# Reshaping an antibody against a C-type lysozyme inhibitor domain

A tyrosine, able both to pack and to hydrogen-bond, stands out among the leucines and lysines of this site. It belongs to the target, a C-type lysozyme inhibitor domain-containing protein from Bacteroidota, and the binder is an antibody Fv. Every structure and outcome here is computed, and none is measured.

Target sequence: MFASVASAQLSPKGADKDKHGCKGSAGYTFSVIKNDCVRIFEEKIQLKEVDNKKSYISNAAVILSEDGKKAEIFLPSSDGSLVLDKLASKKAVVYKKGQYTLTKNKNAYTLKLANKVVFKS

Starting antibody: VH: QVQLVQSGAEVKKPGASVKVSCKASGYTSTSDIVNWMRQAPGQGLEWMGWIDPLLGKITYADKFQGRVTFTLDTSISTAYMELSRLRSDDTAVYYCARDLTTDTNGYMSKWGQGTLVTVSS VL: DVVMTQSPLSLPVTLGQPASISCRSSQSLLDEYDINELHWYLQKPGQSPQLLIYLASKRAWGVPDRFSGSGSGTDFTLKISRVEAEDVGVYYCMQDLGTQQTFGQGTKLEIK

Here is the predicted structure of the unmutated complex.
């Protein structure tokens, strides 16, 4: 009886990598923009959750594409990432997908869901 | 591609509740915002609100606040909308729509087939 | 709530001719970054709605280039350069500027 936990929804015990080969137990997740596994806490751009009702503050991370046309966002509760496209704006550097808007003004980043700030640097 | 399959038609009496399901099949995403709309016979579309699985945020349209509840079961890629204290003017086709995060658009880019709810004495 | 007003509500068109649908909002749909939060959907007879145009002027994937969106602020237009039989249906504009989304009343396009 060498079968481990009866977690029918999980991969075999030895397969702790995601579908891109990233070892989640070691803190790795796949970055679409880098096309590689990254550790979120090592990324330069860190955002803190705003208006939390928790005893701790969760972080999000951002990876910008080299040409500056895309922003990849890693949220603390997500298995993957969200890739936002840069939009033309004279007032700020703006990335958007659906209800998510990331703005950069100087070195400050703000992430909104709908029109409410949810994370900022 | 992603398909959204909704539960079947329902007939309800005034004062009852109805719970409509919306299951994603094909490539599943745990990050898509799920919108709910309805369309009374011969009428236009009406937005009821959305639920964001990434951050667990919910927005209800003001008209439905207090009568509608959105929930998710991400383990089976299914969203639910429950409308309580039904009235005859709640007779409509109810739609779910996802802001697909795996597509480039995001803006309710995929819709379910609709669920007819008839409220009659 | 932001009120979305479409005109015309009924639009009979001859095949191969252009069509134009107007959408007006009760307040500007430009967000604080001057991005228009206005989208267009088509509901073909017996079908669920489908996205045509997002952010006023961007075509959704797979939408033919005979469809175009324009306008800014409070006045928006959807144009079809040459109407085809498959374009029959009800066209809706929709705004999602704030936390409350609203649709226009719809414009029924039909072949005369």
């Amino acid at each position: 009886m060498f079968a481990s936990v009866a977690s029918a929804q999980l991969s075999p015990k030895g397969a702790d990598k995601d579908k891109h080969g990233c070892k989640g137990s070691a803190g790795y997740t796949f970055s679409v923009i880098k096309n590689d596994c990254v550790r979120i806490f090592e990324e330069k751009i860190q955002l803190k959750e705003v208006d939390n009702k928790k005893s701790y503050i969760s972080n999000a991370a951002v990876i910008l594409s080299e040409d500056g046309k895309k922003a990849e966002i890693f949220l603390p509760s997500s298995d993957g990432s969200l890739v936002l496209d840069k939009l033309a704006s004279k007032k700020a550097v703006v990335y958007k997908k659906g209800q998510y808007t990331l703005t950069k003004n100087k070195n400050a980043y703000t992430l909104k869901l709908a029109n409410k700030v949810v994370f900022k640097s | 591609q992603v398909q959204l399959v909704q539960s079947g038609a329902e007939v309800k009496k005034p004062g009852a509740s109805v719970k409509v399901s919306c299951k994603a099949s094909g490539y599943t995403s745990t990050s898509d915002i799920v919108n709910w709309m309805r369309q009374a016979p011969g009428q236009g579309l009406e937005w009821m609100g959305w639920i964001d699985p990434l951050l667990g945020k919910i927005t209800y349209a003001d008209k439905f606040q207090g009568r509608v509840t959105f929930t998710l079961d991400t383990s089976i890629s299914t969203a639910y909308m429950e409308l309580s204290r039904l009235r005859s003017d709640d007779t409509a086709v109810y739609y779910c729509a996802r802001d697909l995060t795996t597509d480039t658009n995001g803006y309710m880019s995929k819709w379910g087939q609709g669920t007819l709810v008839t409220v009659s004495s | 709530d932001v009120v979305m007003t479409q005109s015309p509500l009924s639009l009979p068109v001859t095949l191969g001719q252009p069509a134009s649908i107007s959408c007006r909002s009760s307040q500007s749909l430009l967000d604080e970054y001057d991005i228009n939060e206005l989208h267009w959907y088509l509901q073909k007879p017996g079908q669920s709605p489908q996205l045509l145009i997002y952010l006023a002027s961007k075509r959704a994937w797979g939408v033919p280039d005979r469809f175009s969106g324009s306008g800014s602020g409070t006045d928006f237009t959807l144009k079809i350069s040459r109407v085809e039989a498959e374009d029959v249906g009800v066209y809706y504009c929709m705004q999602d500027l704030g936390t409350q989304q609203t649709f226009g009343q719809g414009t029924k396009l039909e072949i005369k």

Numbering runs sequentially along each chain and follows no antibody scheme. Each mutant carries one swap and is compared with the baseline, the best design so far.

## 1. Light-chain Thr99→Asn

Light-chain Thr99→Asn leaves predicted binding about the same. The threonine, in CDR-L3, only grazes target Lys116, and the asparagine makes no lasting contact. There seems to be little at stake in trading small polar residues at this edge, and the starting design remains the baseline.

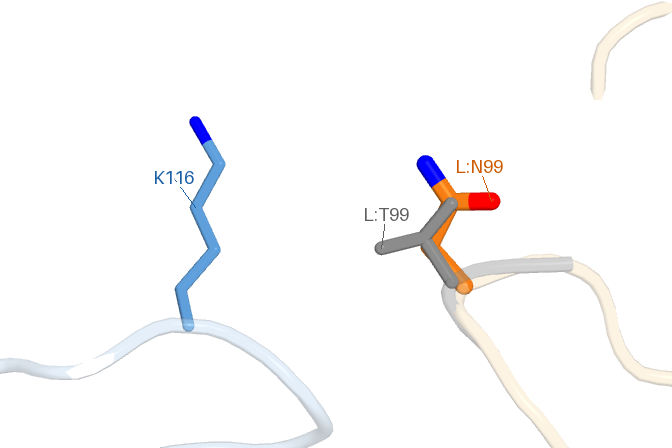
Light-chain Thr99→Asn near target Lys116, with the old side chain gray, the new one orange and the target's residues blue. Dashes in these pictures mark polar contacts in a single prediction; the text follows the consensus of the predictions, so the two can differ.

## 2. Light-chain Ile35→His

Light-chain Ile35→His is predicted to diminish binding sharply. In CDR-L1, the isoleucine rests against target Leu87 and Val94, whereas the histidine mutant cannot be placed reliably on the target. A flat, polar ring is probably a poor match for this aliphatic patch. Isoleucine stays.

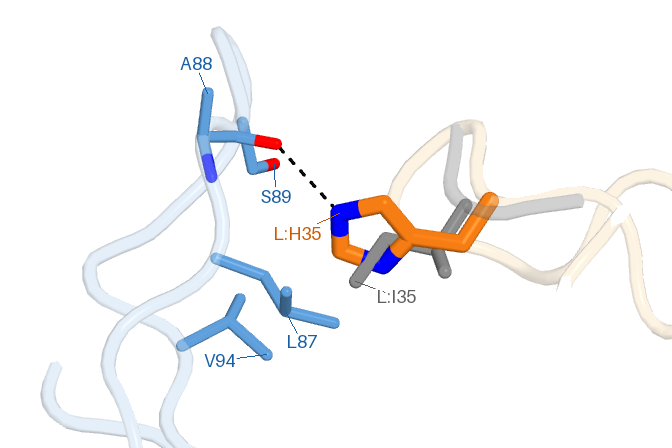
Light-chain Ile35→His with target Leu87, Ala88, Ser89 and Val94.

## 3. Heavy-chain Ile33→Thr

Heavy-chain Ile33→Thr ranks far worse. This CDR-H1 isoleucine lies against target Gln99, and with threonine the modelled complex becomes uncertain. Threonine keeps the branched shape but is smaller and more polar, which suggests that nonpolar bulk matters here even beside a polar partner. The swap is dropped.

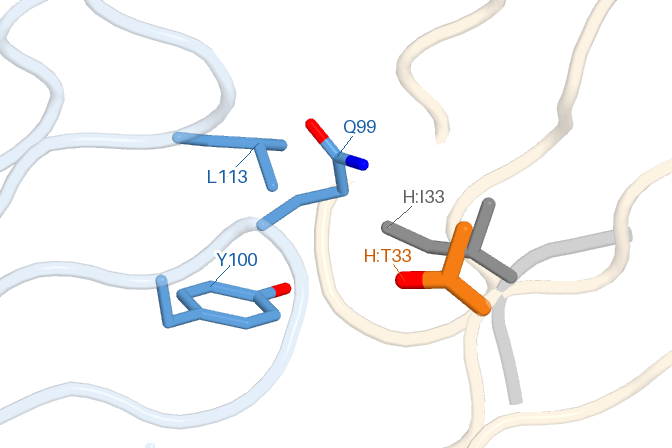
Heavy-chain Ile33→Thr with target Gln99, Tyr100 and Leu113.

## 4. Heavy-chain Gly106→Lys

With heavy-chain Gly106→Lys, predicted binding is much weaker. The CDR-H3 glycine just brushes target Gly98, and the mutant yields no trustworthy arrangement of the complex. Lysine may lack room, strain the loop or be repelled by target Lys96 and Lys97. The baseline keeps its glycine.

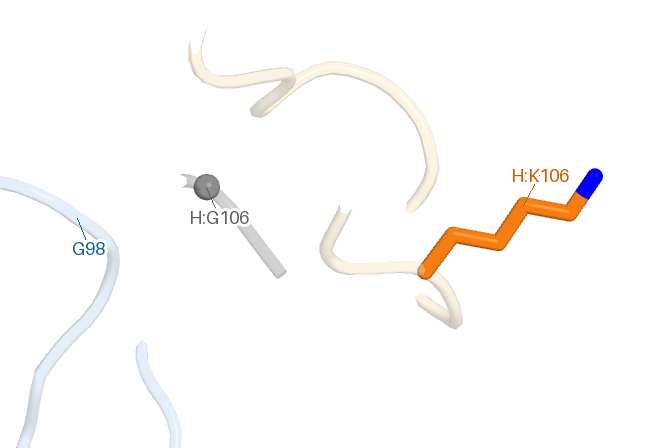
Heavy-chain Gly106→Lys near target Gly98, with the mutant laid onto the earlier design's pose.

## 5. Light-chain Ile35→Met

Light-chain Ile35→Met is expected to hurt badly. Isoleucine's packing against target Leu87 and Val94 again gives way to an uncertain placement of the antibody. Methionine is nonpolar, so hydrophobicity alone seems insufficient. Together with histidine, it points to a preference for a compact, branched shape, and isoleucine is retained.

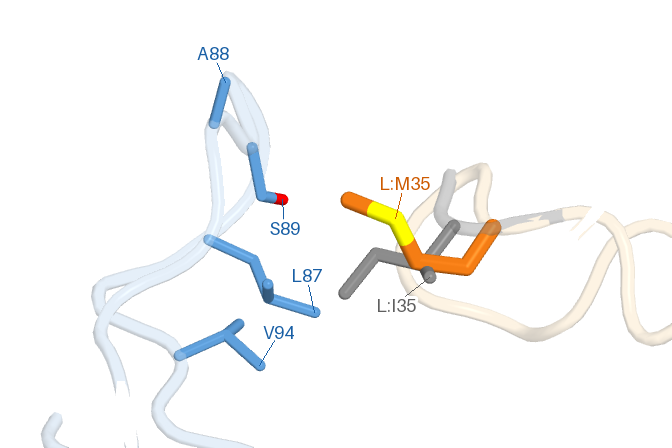
Light-chain Ile35→Met with target Leu87, Ala88, Ser89 and Val94.

## 6. Light-chain Asp34→Phe

Light-chain Asp34→Phe ranks worse. The CDR-L1 aspartate both packs against target Lys91 and forms a salt bridge with it. Phenylalanine preserves only the packing, and neighbouring light-chain Tyr33 loses its contact with target Ala92. The charge pair appears to be worth more than added nonpolar surface, so the baseline stands.

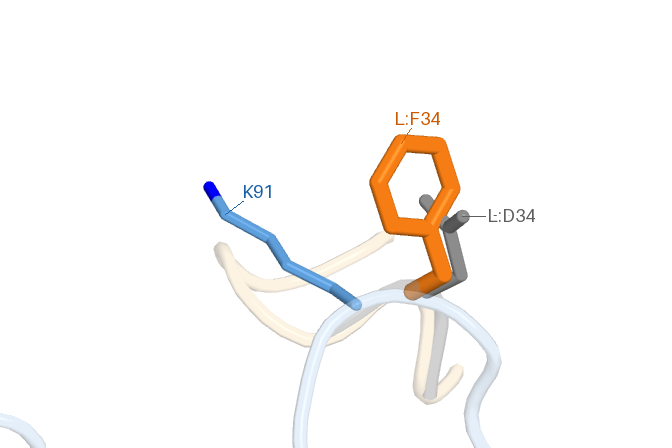
Light-chain Asp34→Phe beside target Lys91.

## 7. Heavy-chain Thr102→Lys

Heavy-chain Thr102→Lys is predicted to boost binding. The threonine, in CDR-H3, has no consistent partner on the target, while the lysine comes close to target Lys19. Like charges would ordinarily repel, so the contacts do not explain the gain. This mutant becomes the baseline.

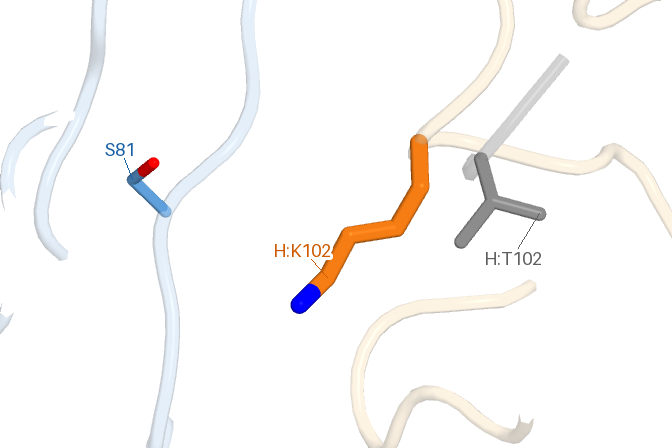
Heavy-chain Thr102→Lys with target Ser81.

## 8. Heavy-chain Leu55→Val

Heavy-chain Leu55→Val makes predicted binding far weaker. In the baseline, this CDR-H2 leucine nestles among target Tyr100, Leu113, Val118 and Phe119, but valine reaches only Val118. Being a carbon shorter, it probably cannot span this hydrophobic cluster, so even a conservative swap can be costly. Leucine stays.

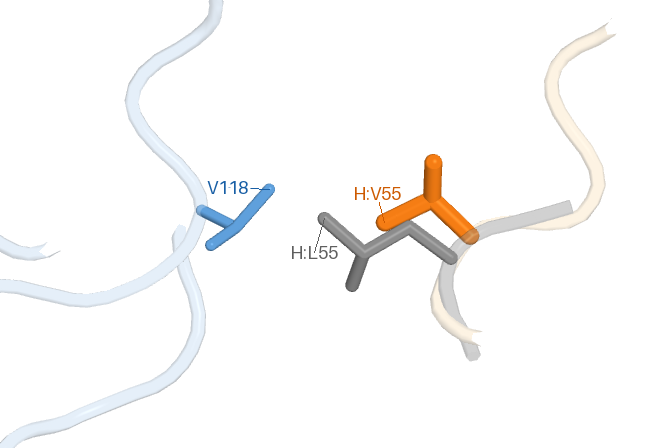
Heavy-chain Leu55→Val near target Val118, with the old binder laid onto the new pose.

## 9. Heavy-chain Thr30→Asn

Heavy-chain Thr30→Asn is expected to help. The CDR-H1 threonine merely skims target Ser78 and Asp79, whereas the asparagine makes a backbone hydrogen bond with Asp79. Turning a glancing approach into a defined bond with this polar loop plausibly accounts for the gain. The swap joins heavy-chain Lys102 in the baseline.

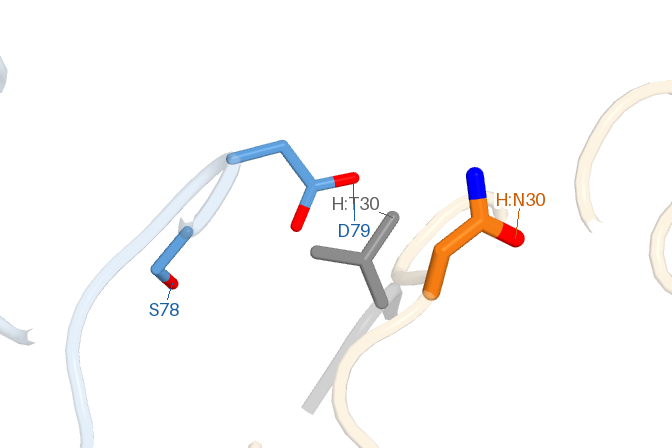
Heavy-chain Thr30→Asn with target Ser78 and Asp79.

## 10. Light-chain Tyr33→Arg

Light-chain Tyr33→Arg ranks far worse. The CDR-L1 tyrosine makes a backbone hydrogen bond with target Ser89 and lies across target Ala92, Val94 and Thr103. With arginine, no dependable binding geometry emerges. A positive charge may be unwelcome on this largely nonpolar patch, with target Lys91 and Lys112 nearby. The swap is set aside.

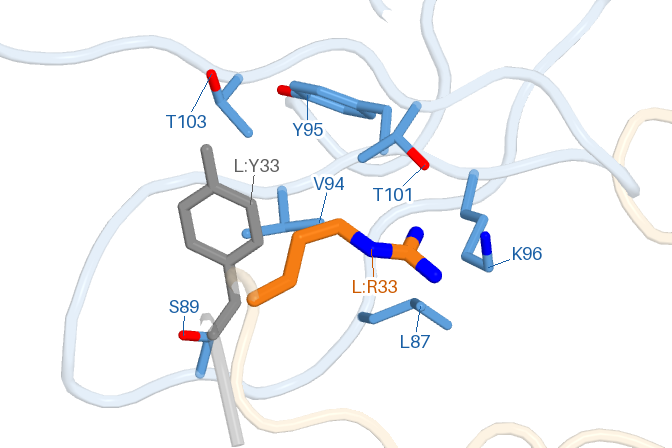
Light-chain Tyr33→Arg laid onto the earlier design's pose, with target residues including Ser89, Val94, Lys96 and Thr103.

## 11. Heavy-chain Lys102→Ser

After heavy-chain Lys102→Ser, predicted binding is weaker. In the current baseline the lysine holds no persistent target contact. Serine lightly touches target Lys97, and heavy-chain Leu54 and Leu55 gain packing against target Tyr100. Lysine has now outranked both threonine and serine for reasons these contacts do not reveal, and it is kept.

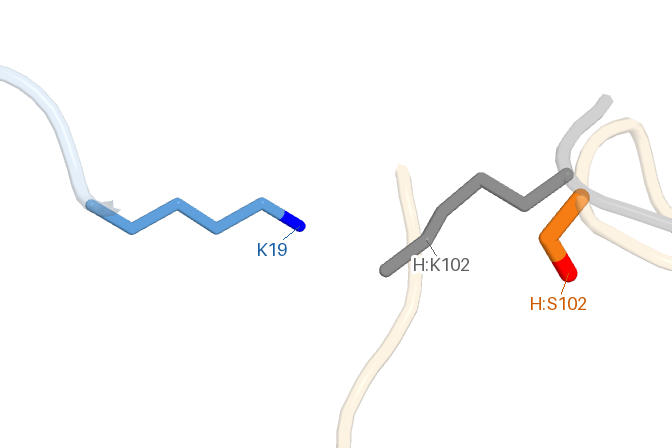
Heavy-chain Lys102→Ser with target Lys19.

## 12. Heavy-chain Ser29→Lys

Heavy-chain Ser29→Lys is predicted to diminish binding greatly. The CDR-H1 serine scarcely reaches target Asp79. Lysine hydrogen-bonds to the backbone of target Ser81, while heavy-chain Leu54 and Leu55 pick up contact with target Tyr100. These apparent gains leave the drop unexplained, a reminder that added contacts need not improve a design. Serine stays.

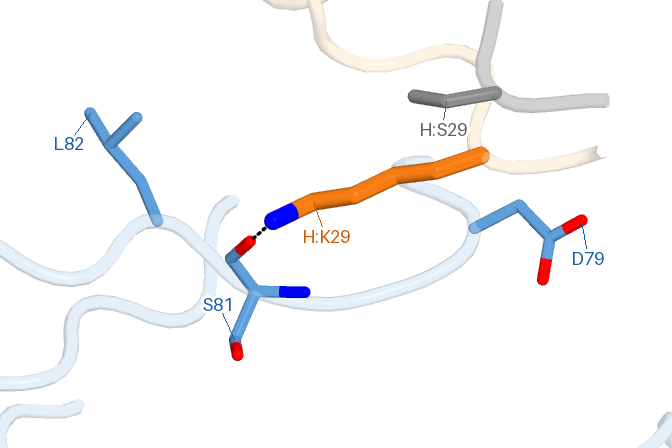
Heavy-chain Ser29→Lys with target Asp79, Ser81 and Leu82.

## 13. Heavy-chain Tyr107→Glu

Heavy-chain Tyr107→Glu is expected to hurt severely. Both residues pack against target Gly98 from CDR-H3, and heavy-chain Asn30 even gains a hydrogen bond to target Asp79, so no lost contact accounts for the result. Perhaps a broad ring covers the glycine's backbone better than a carboxylate, which is costly to shield from water. The baseline is unchanged.

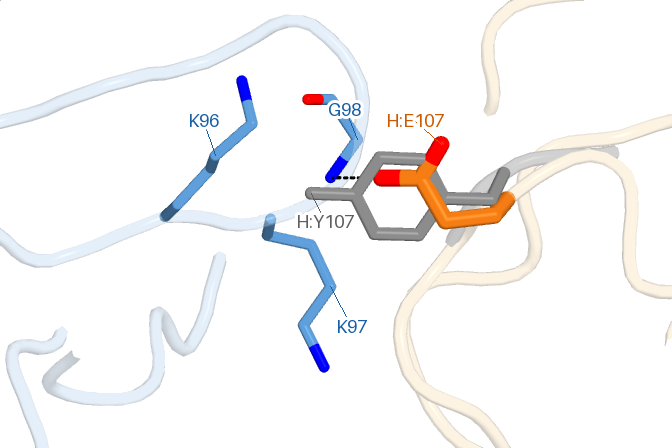
Heavy-chain Tyr107→Glu with target Lys96, Lys97 and Gly98.

## 14. Heavy-chain Asp52→Val

With heavy-chain Asp52→Val, predicted binding is stronger. The CDR-H2 aspartate hydrogen-bonds to target Tyr100 and packs against target Leu113, and valine retains only the packing.

The surrounding contacts shift too. Heavy-chain Ser29 and Asn30 gain hydrogen bonds to target Ser78, and heavy-chain Ser31 gains a backbone hydrogen bond with target Tyr100. Meanwhile, heavy-chain Trp50 loses contact with target Leu113, and heavy-chain Leu54 with target Leu75 and Ser78. The benefit may come from removing a charge beside a hydrophobic surface, from the new CDR-H1 bonds, or from both. Valine enters the baseline.

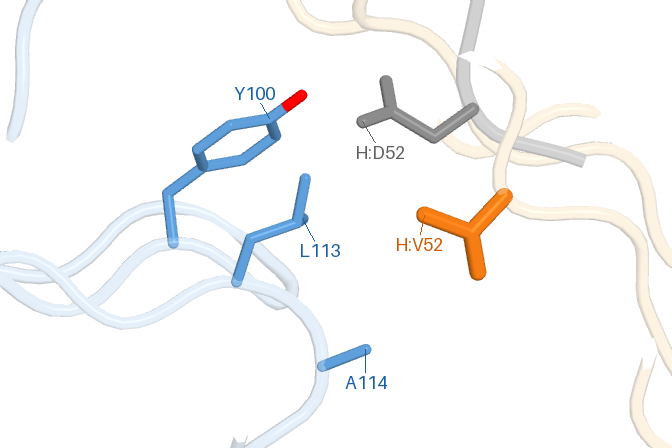
Heavy-chain Asp52→Val with target Tyr100, Leu113 and Ala114.

## 15. Light-chain Tyr33→Val

Light-chain Tyr33→Val ranks about level with the baseline. Valine keeps the backbone hydrogen bond with target Ser89 and the packing against target Val94, but no longer reaches Ala92 or Thr103. Elsewhere, heavy-chain Val52 gains contact with target Ala114, while target Ser78 loses its hydrogen bond from heavy-chain Ser29 and its packing with heavy-chain Asn30.

The ring thus seems dispensable, suggesting that arginine's problem is its charge or length. With no predicted gain, the swap is not carried forward.

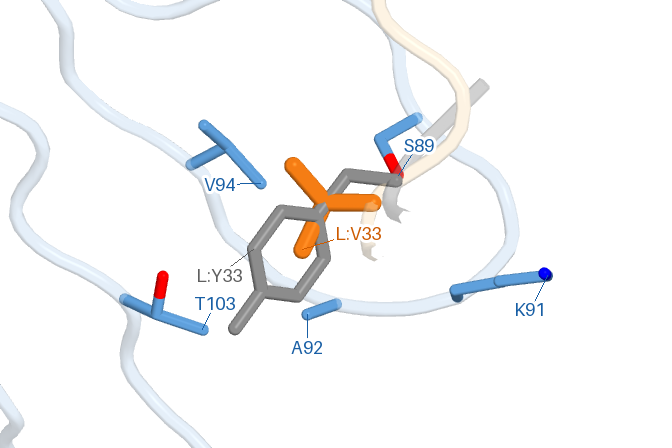
Light-chain Tyr33→Val with target Ser89, Lys91, Ala92, Val94 and Thr103.

## The resulting design and what the target favors

The best design combines heavy-chain Thr30→Asn, Asp52→Val and Thr102→Lys with the original light chain. It ranks far better than the start, and its interface is predicted with confidence.

Final antibody: VH: QVQLVQSGAEVKKPGASVKVSCKASGYTSNSDIVNWMRQAPGQGLEWMGWIVPLLGKITYADKFQGRVTFTLDTSISTAYMELSRLRSDDTAVYYCARDLTKDTNGYMSKWGQGTLVTVSS VL: DVVMTQSPLSLPVTLGQPASISCRSSQSLLDEYDINELHWYLQKPGQSPQLLIYLASKRAWGVPDRFSGSGSGTDFTLKISRVEAEDVGVYYCMQDLGTQQTFGQGTKLEIK

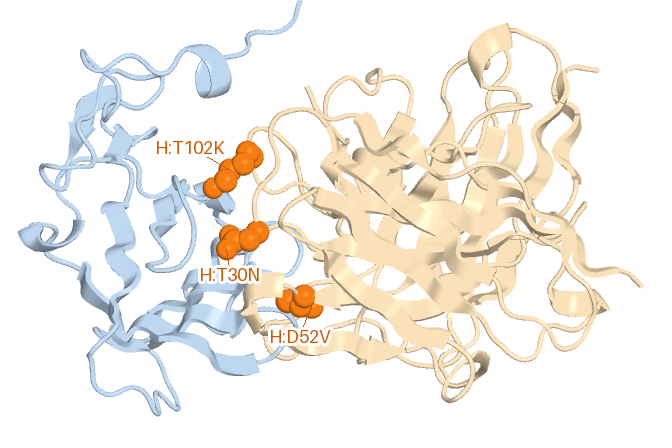
The whole final complex, with the target pale blue, the binder pale orange and the side chains that differ from the start as orange spheres.

Around target Tyr100 and Leu113, the predictions favor well-fitted nonpolar side chains: valine over aspartate at heavy-chain 52, and leucine's reach at heavy-chain 55. Nearby, they favor heavy-chain Ile33 against target Gln99, and heavy-chain Gly106 and Tyr107 beside target Gly98.

Along the target loop from Ser77 to Ser81, the preferred partners are polar, with serine at heavy-chain 29 and asparagine at 30. Heavy-chain Lys102 hydrogen-bonds to the backbone of target Asp79 and Ser81 in the final model, although those bonds are absent when it first ranks better.

On the light chain, the predictions favor branched Ile35 against target Leu87 and Val94, and an uncharged packing residue, tyrosine or valine, at position 33. Light-chain Glu32, Asp34 and Glu37 pair with target Lys112, Lys91 and Lys96 respectively, though only the Asp34 pair is tested by a swap.

The predictions disfavor shrinking heavy-chain Ile33 or Leu55, reshaping light-chain Ile35 and giving up the acid at light-chain 34. They also argue against glutamate at heavy-chain 107, and against long, positive side chains at heavy-chain 29, heavy-chain 106 and light-chain 33.